# Fitting a nanobody to the strands and loops of an RNA-binding domain

How does a binder grip a surface where opposite charges lie beside small hydrophobic side chains and exposed backbone? That was the problem posed by this site on the double-stranded RNA-binding domain (DRBM) of ribonuclease 3 from Rhodobacter capsulatus. The structures and outcomes described here were all computed, and none was measured in an experiment.

Target sequence: DPKTALQEWAQARGLPPPRYETLGRDGPDHAPQFRIAVVLASGETEEAQAGSKRNAEQAAAKALLERLER

Starting nanobody: QVQLQESGGGLVQPGGSLRLSCIASGRIDDNYLVGWFRQVPGKERTFVSGIFWDDGETYYVNSVKGRFTISRDRAKNTVYLQMNSLKPEDTAVYYCAALDKKSLKRYWGQGTQVTVSS

Structure prediction before any mutation:
Amino acid sequence: DPKTALQEWAQARGLPPPRYETLGRDGPDHAPQFRIAVVLASGETEEAQAGSKRNAEQAAAKALLERLER
Amino acid sequence: QVQLQESGGGLVQPGGSLRLSCIASGRIDDNYLVGWFRQVPGKERTFVSGIFWDDGETYYVNSVKGRFTISRDRAKNTVYLQMNSLKPEDTAVYYCAALDKKSLKRYWGQGTQVTVSS
């Protein structure tokens, strides 16, 4: 689970838990797209878009973790 | 949009103290994460300390924990970094930074030099 993995990454470095922010909602009401950002206290961020907030949060966390682990 | 102005840098002996200030000239609201980064020539800027504007939760990189204290004055749109027990490895240009968590826009100050030397 990418959200859990990112939280563990942050905890290992003494950061508070990641914060998730809704940036916007696009698309028609029956097929919405949510844009979500994940933000670490160190200032690292990523965003993602998905059909639900939960899926967008997971996608954002995965993208950030992949960038951080390179 | 936010403009940031740092002050308080200077030359100090090892073991000494400095207090950096960063005044924001634009609106800072509860969506902001504000903090300090530092940069040694030839290296990337690195995170030092941050504070969430809404609840005041703080974080410090391990190398400064216990020596540096970040704080904010919401009424003055100002963030401070109290730097105690300074070491030569703290020598760097210190930058104030603000991140709007809702738009992901980032703002940087011009930087203030801190030099710790005998």

Residues are numbered sequentially along each chain, without an antibody numbering scheme. At the start, the nanobody's CDR2 faced the target's Arg19 and the loop around Pro16, while CDR3 lay across the strands carrying Glu21, Val39 and Thr45. Each candidate was made from the current lead, the best design up to that point, and compared with it.

## CDR2 around the target's Arg19

The first candidate carried F52W in CDR2, and the modelled interaction got stronger. The binder's Phe52 had rested against the target's Arg19 and Ala41. Tryptophan kept both contacts and also reached Val39, so its broader ring probably covered more nonpolar surface. This became the current lead.

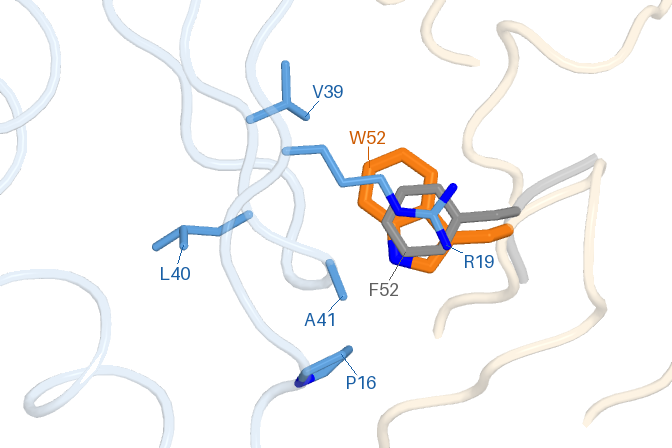
F52W near the target's Arg19, Val39 and Ala41, with the old side chain in gray, the new one in orange and target residues in blue. Each close-up shows one of several predicted models, with close polar atoms joined by dashes; the text follows the consensus of the predictions, so the two can differ.

Two positions along, D54Y scored far below the lead. The binder's Asp54 had formed a salt bridge with the target's Arg19, and with tyrosine there the complex could not be modelled with confidence. Losing the charge, adding a bulky ring, or both may have been responsible.

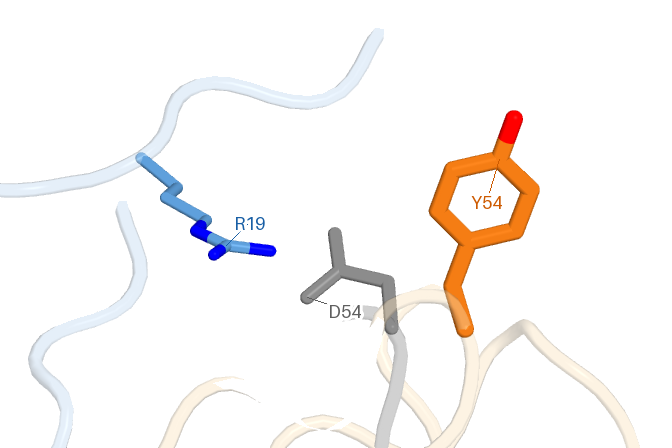
D54Y beside the target's Arg19.

## CDR3 across the strands

L104Y, in CDR3, made binding much less likely by the model. The binder's Leu104 had lain against the target's Ala37, Thr45 and Glu47. The tyrosine version had no reliable placement, perhaps because a long, rigid ring could not settle where leucine had.

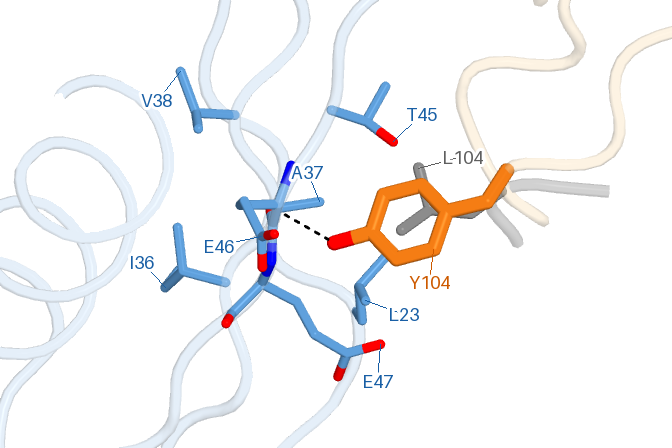
L104Y with the target's strand residues, including Ala37, Thr45 and Glu47.

With R106A, the predicted interaction weakened. The binder's Arg106 had hydrogen-bonded to the backbone of the target's Gly43, whereas alanine made no lasting contact. A methyl side chain has neither the reach nor a donor for that bond, which plausibly explains the drop.

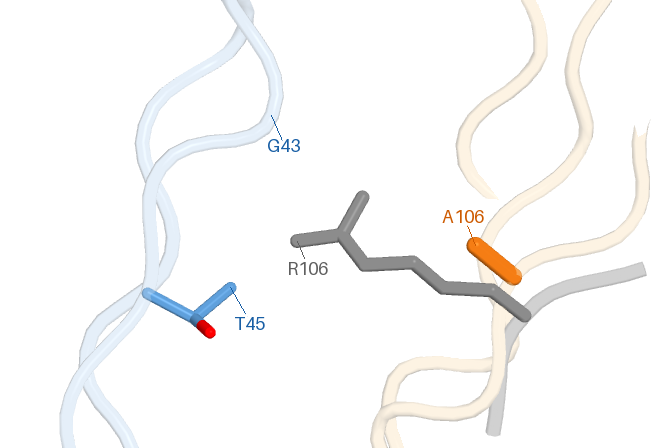
R106A near the target's Gly43 and Thr45.

## Polar contacts at Arg19 and Gly43

Back in CDR2, D54S scored about level with the lead. Serine replaced the salt bridge to the target's Arg19 with a hydrogen bond, and the binder's Leu104 picked up the target's Leu23. A small neutral partner for the arginine seemed sufficient in this setting, but the lead kept its aspartate.

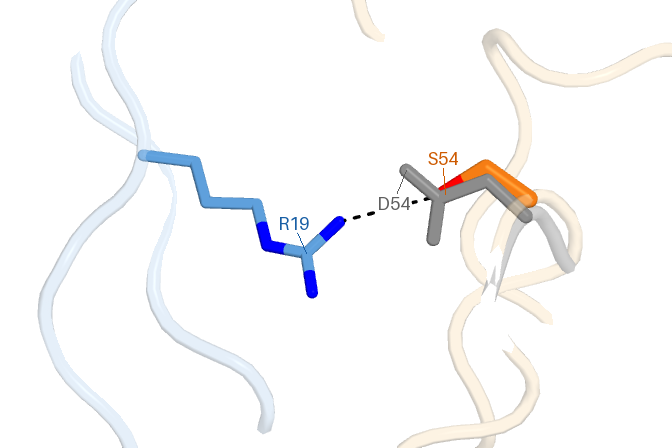
D54S next to the target's Arg19.

The pairing of T58I in CDR2 with R106K in CDR3 left predicted binding essentially unchanged. Binder position 58 had no persistent target contact as either residue. Lysine preserved the hydrogen bond to the target's Gly43 backbone, as another long donor might, and the binder's Leu99 gained contact with the target's Thr45. Neither mutation was carried forward.

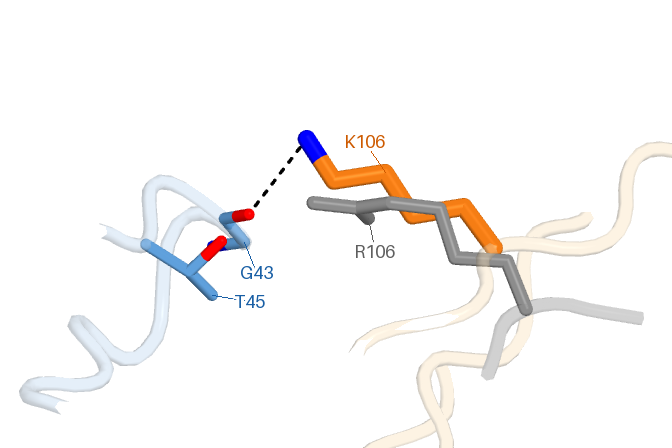
R106K with the target's Gly43 and Thr45.

## CDR1 and the loop at Ala41

L33I in CDR1, combined with R106H, was expected to hurt binding. In the lead, the binder's Leu33 touched the target's Ala41 and Arg106 bonded to Gly43, but this candidate gave no dependable structure. Isoleucine branches closer to the backbone than leucine, and histidine is shorter than arginine, so either could have disturbed the fit.

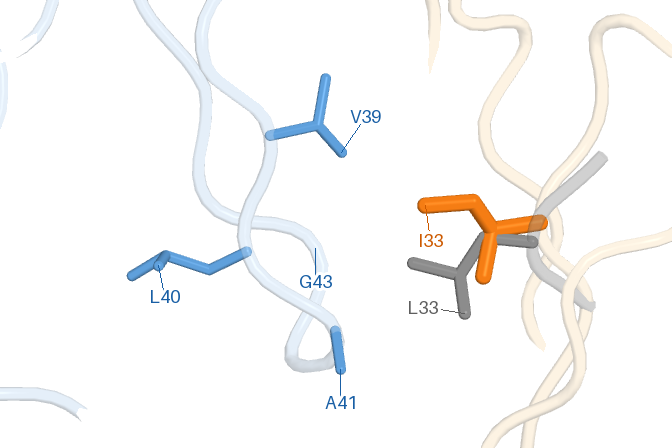
L33I near the target's Val39, Leu40, Ala41 and Gly43.

A single mutation at the same CDR1 position, L33F, scored far below the lead. The model could no longer place the nanobody with confidence. The space beside the target's Ala41 may have suited leucine's shape and been too tight for a phenyl ring.

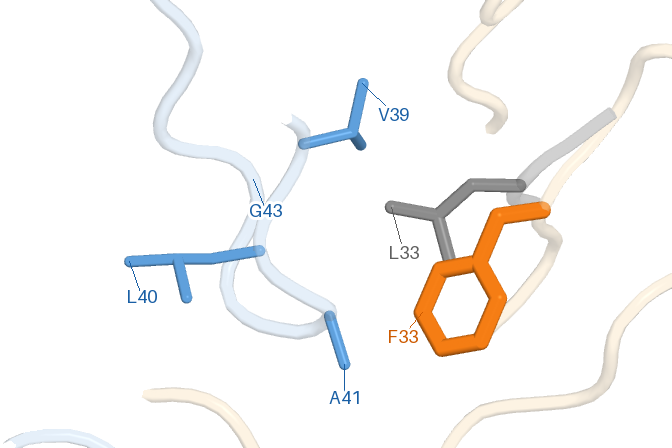
L33F with the target's residues from Val39 to Ala41, and Gly43.

## The loops at Pro16 and Gly43

The next candidate joined Y59L in CDR2 to R106Q, and the modelled interaction grew stronger. The binder's Tyr59 had spread across the target's Gly14, Leu15, Pro16, Ala41 and Ser42, while leucine touched only Pro16. Gln106 kept the hydrogen bond to the target's Gly43 and also nestled against it.

Contacts shifted elsewhere too. In the binder's framework, Phe47 reached the target's Pro16, and Asn62 formed a backbone-to-backbone hydrogen bond with Gly14. The binder's Leu33 left Ala41, and its Asp54 came close to the target's like-charged Glu21. The smaller residue at 59 may have let the nanobody reseat, although neither mutation could be credited alone. Both entered the current lead.

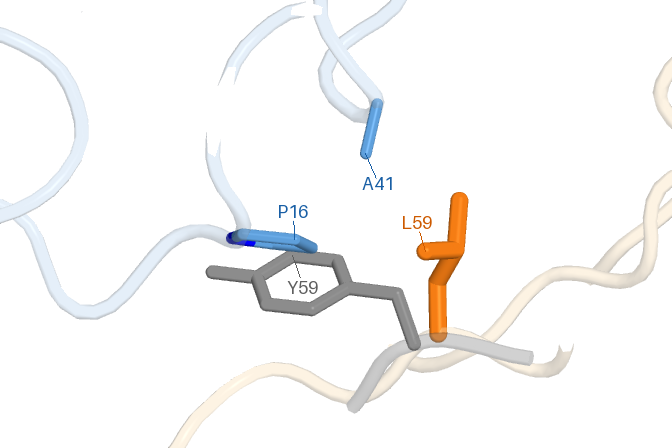
Y59L near the target's Pro16 and Ala41, with the old binder laid onto the new pose.

Aromatic rings at both positions, L59F and Q106Y, sharply weakened the predicted interaction. Tyr106 retained the contacts with the target's Gly43, and Phe59 touched Ala41 as well as Pro16. The binder's Leu33 and Trp52 also returned to Ala41, but the Phe47 contact with Pro16 and the Asn62 bond to Gly14 disappeared. This resembled a slide back toward the earlier arrangement, and the two mutations' shares in it could not be separated.

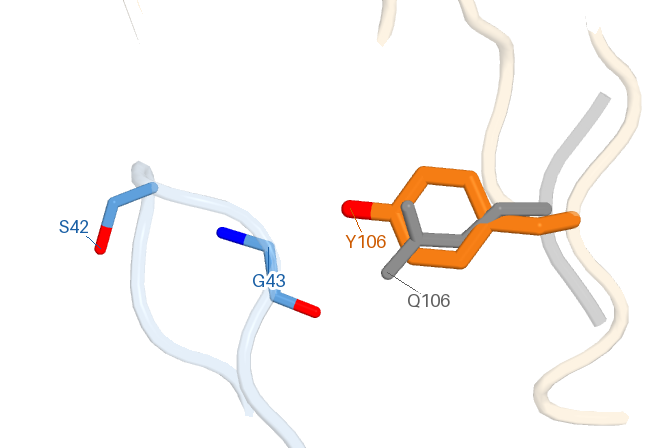
Q106Y beside the target's Ser42 and Gly43.

L59I alone also made the nanobody far less likely to bind, by the model. Isoleucine added the target's Ala41 to the Pro16 contact, and again the binder's Leu33 and Trp52 moved onto Ala41. Meanwhile, the framework's Phe47 lost the target's Pro16 and its Phe37 lost Ser42. Since leucine and isoleucine are isomers, shape appeared to matter here beyond size, possibly by deciding how the framework met the target.

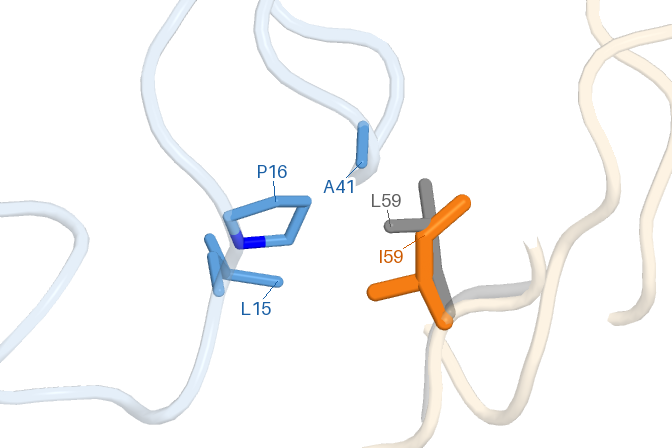
L59I with the target's Leu15, Pro16 and Ala41, the old binder being laid onto the new pose.

## The charged pair, Arg19 and Glu21

D54S was then tried on this newer lead, where it scored far lower. The binder's Asp54 had been bridging to the target's Arg19 despite sitting near Glu21, and serine left no trustworthy pose. The same mutation had been neutral before Y59L and R106Q, which suggests that the shifted interface leaned more heavily on this salt bridge.

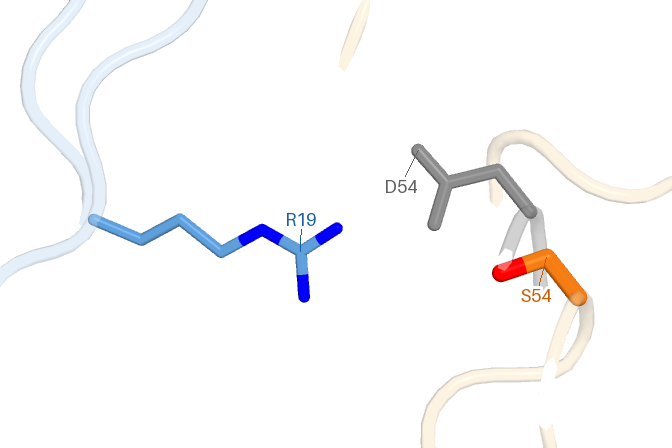
D54S and the target's Arg19.

In CDR3, K101I was expected to help binding. The binder's Lys101 had formed a salt bridge with the target's Glu21, but it also sat near the positive Arg19. Isoleucine gave up the bridge, stayed against Glu21 and added Val39, while the binder's Trp52 gained contact with Glu21. Relief of repulsion and better nonpolar packing probably outweighed the losses, which included Leu99's contact with Val39 and Gln106's hold on Gly43. This candidate became the current lead.

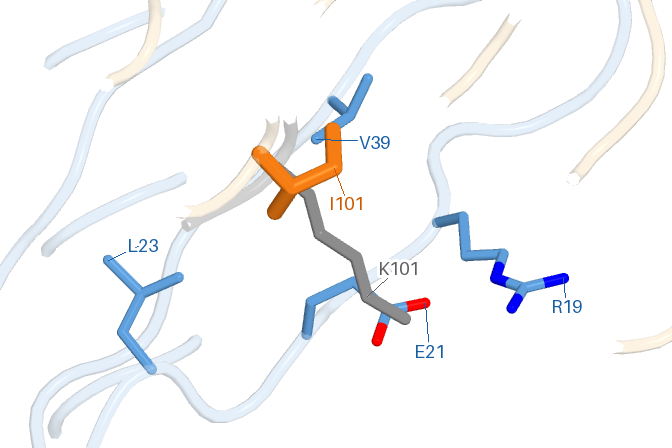
K101I among the target's Arg19, Glu21, Leu23 and Val39.

## CDR3 beside Thr45 and Gly43

With L99I, also in CDR3, predicted binding fell steeply. The binder's Leu99 had leaned on the target's Thr45, and the isoleucine version could not be positioned reliably. Branching next to the backbone may have changed the side chain's reach or the shape of the loop.

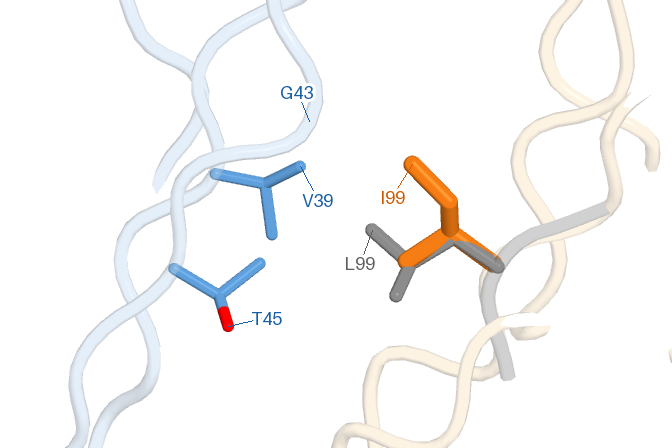
L99I near the target's Val39, Gly43 and Thr45.

Q106E scored far below the lead as well. Glutamine and glutamate both merely grazed the target's Gly43, so the contacts did not explain the result. One possibility is that a negative charge was unwelcome near backbone carbonyls and the target's acidic stretch of Glu44, Glu46 and Glu47.

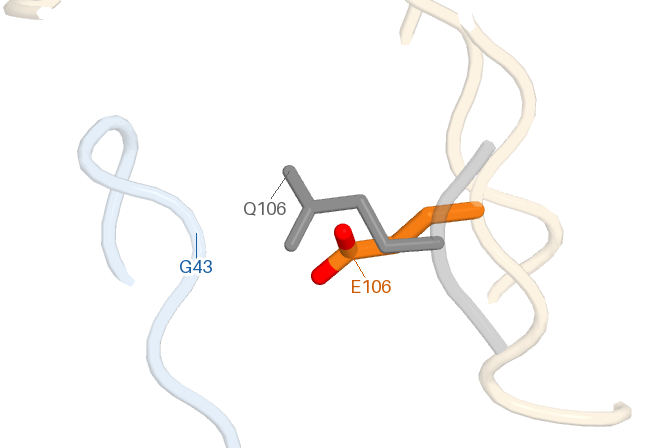
Q106E beside the target's Gly43.

Together, L99T and I101R made the modelled interaction much weaker. The binder's Leu99 had touched the target's Thr45, and Ile101 had covered Glu21 and Val39, but no convincing complex emerged once both were replaced. Threonine branches early, like isoleucine, and arginine could have restored the repulsion with the target's Arg19. Either or both may have contributed.

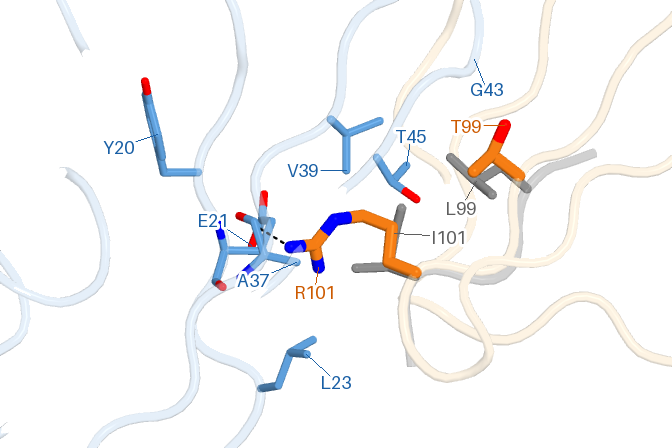
I101R and L99T with target residues including Glu21, Val39 and Thr45.

## The turn of CDR2

A candidate with W53L and G56D was more likely to bind, by the model. Neither binder position held a steady contact with the target before or after, so direct contacts offered no explanation. The pair may have altered the shape or charge of the loop that faces the target's Arg19. Both mutations were kept, making this the best design of the run.

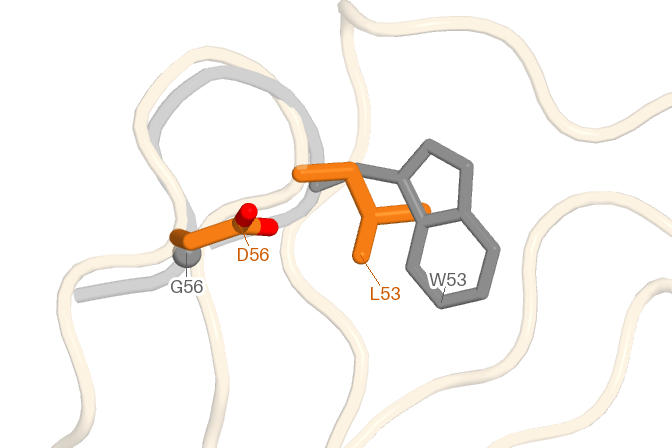
W53L and G56D, with no target residue close enough to be drawn.

## The whole interface

Final nanobody: QVQLQESGGGLVQPGGSLRLSCIASGRIDDNYLVGWFRQVPGKERTFVSGIWLDDDETLYVNSVKGRFTISRDRAKNTVYLQMNSLKPEDTAVYYCAALDIKSLKQYWGQGTQVTVSS

This design carried F52W, W53L, G56D, Y59L, K101I and R106Q. It scored far above the starting nanobody, and its interface was predicted with confidence.

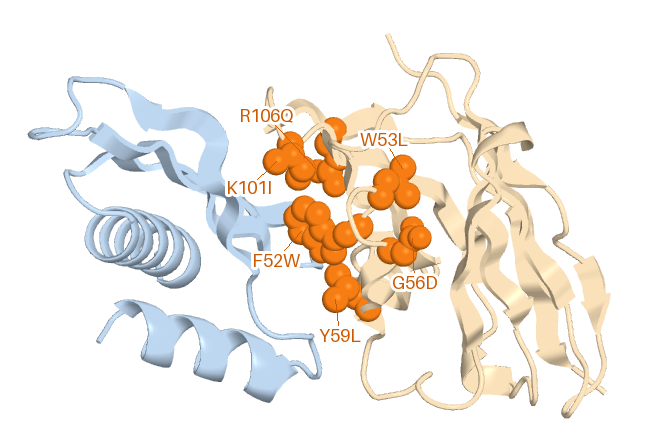
The final complex, with the target in pale blue, the binder in pale orange and the side chains that differ from the start as orange spheres.

## What this target wants from a binder

The predictions favored acidic side chains around the target's Arg19, supplied in the final model by the binder's Asp54, Asp55 and Glu57. Next to them, they favored nonpolar cover: a broad Trp52 across the target's Arg19, Glu21 and Val39, and Ile101 against Glu21 in place of a lysine caught between opposite charges. The strands were also met by leucines, with the binder's Leu99 on Val39 and Leu104 on Ala37 and Thr45.

At the target's loops, the preferred arrangement put the binder's Leu59 on Pro16 and brought the framework into play. Phe47 lay across Leu15, Pro16, Ala41 and Ser42, Phe37 touched Ser42, and Asn62 bonded to the Gly14 backbone. At binder position 106, long hydrogen-bond donors were tolerated, although Gln106 had no steady contact in the final model.

The predictions argued against phenylalanine at binder position 33, tyrosine at 54 or 104, isoleucine at 59 or 99, and alanine or glutamate at 106. Serine at 54 was tolerated in one lead and very costly in a later one, so a mutation that looks harmless is worth rechecking whenever the modelled interface shifts.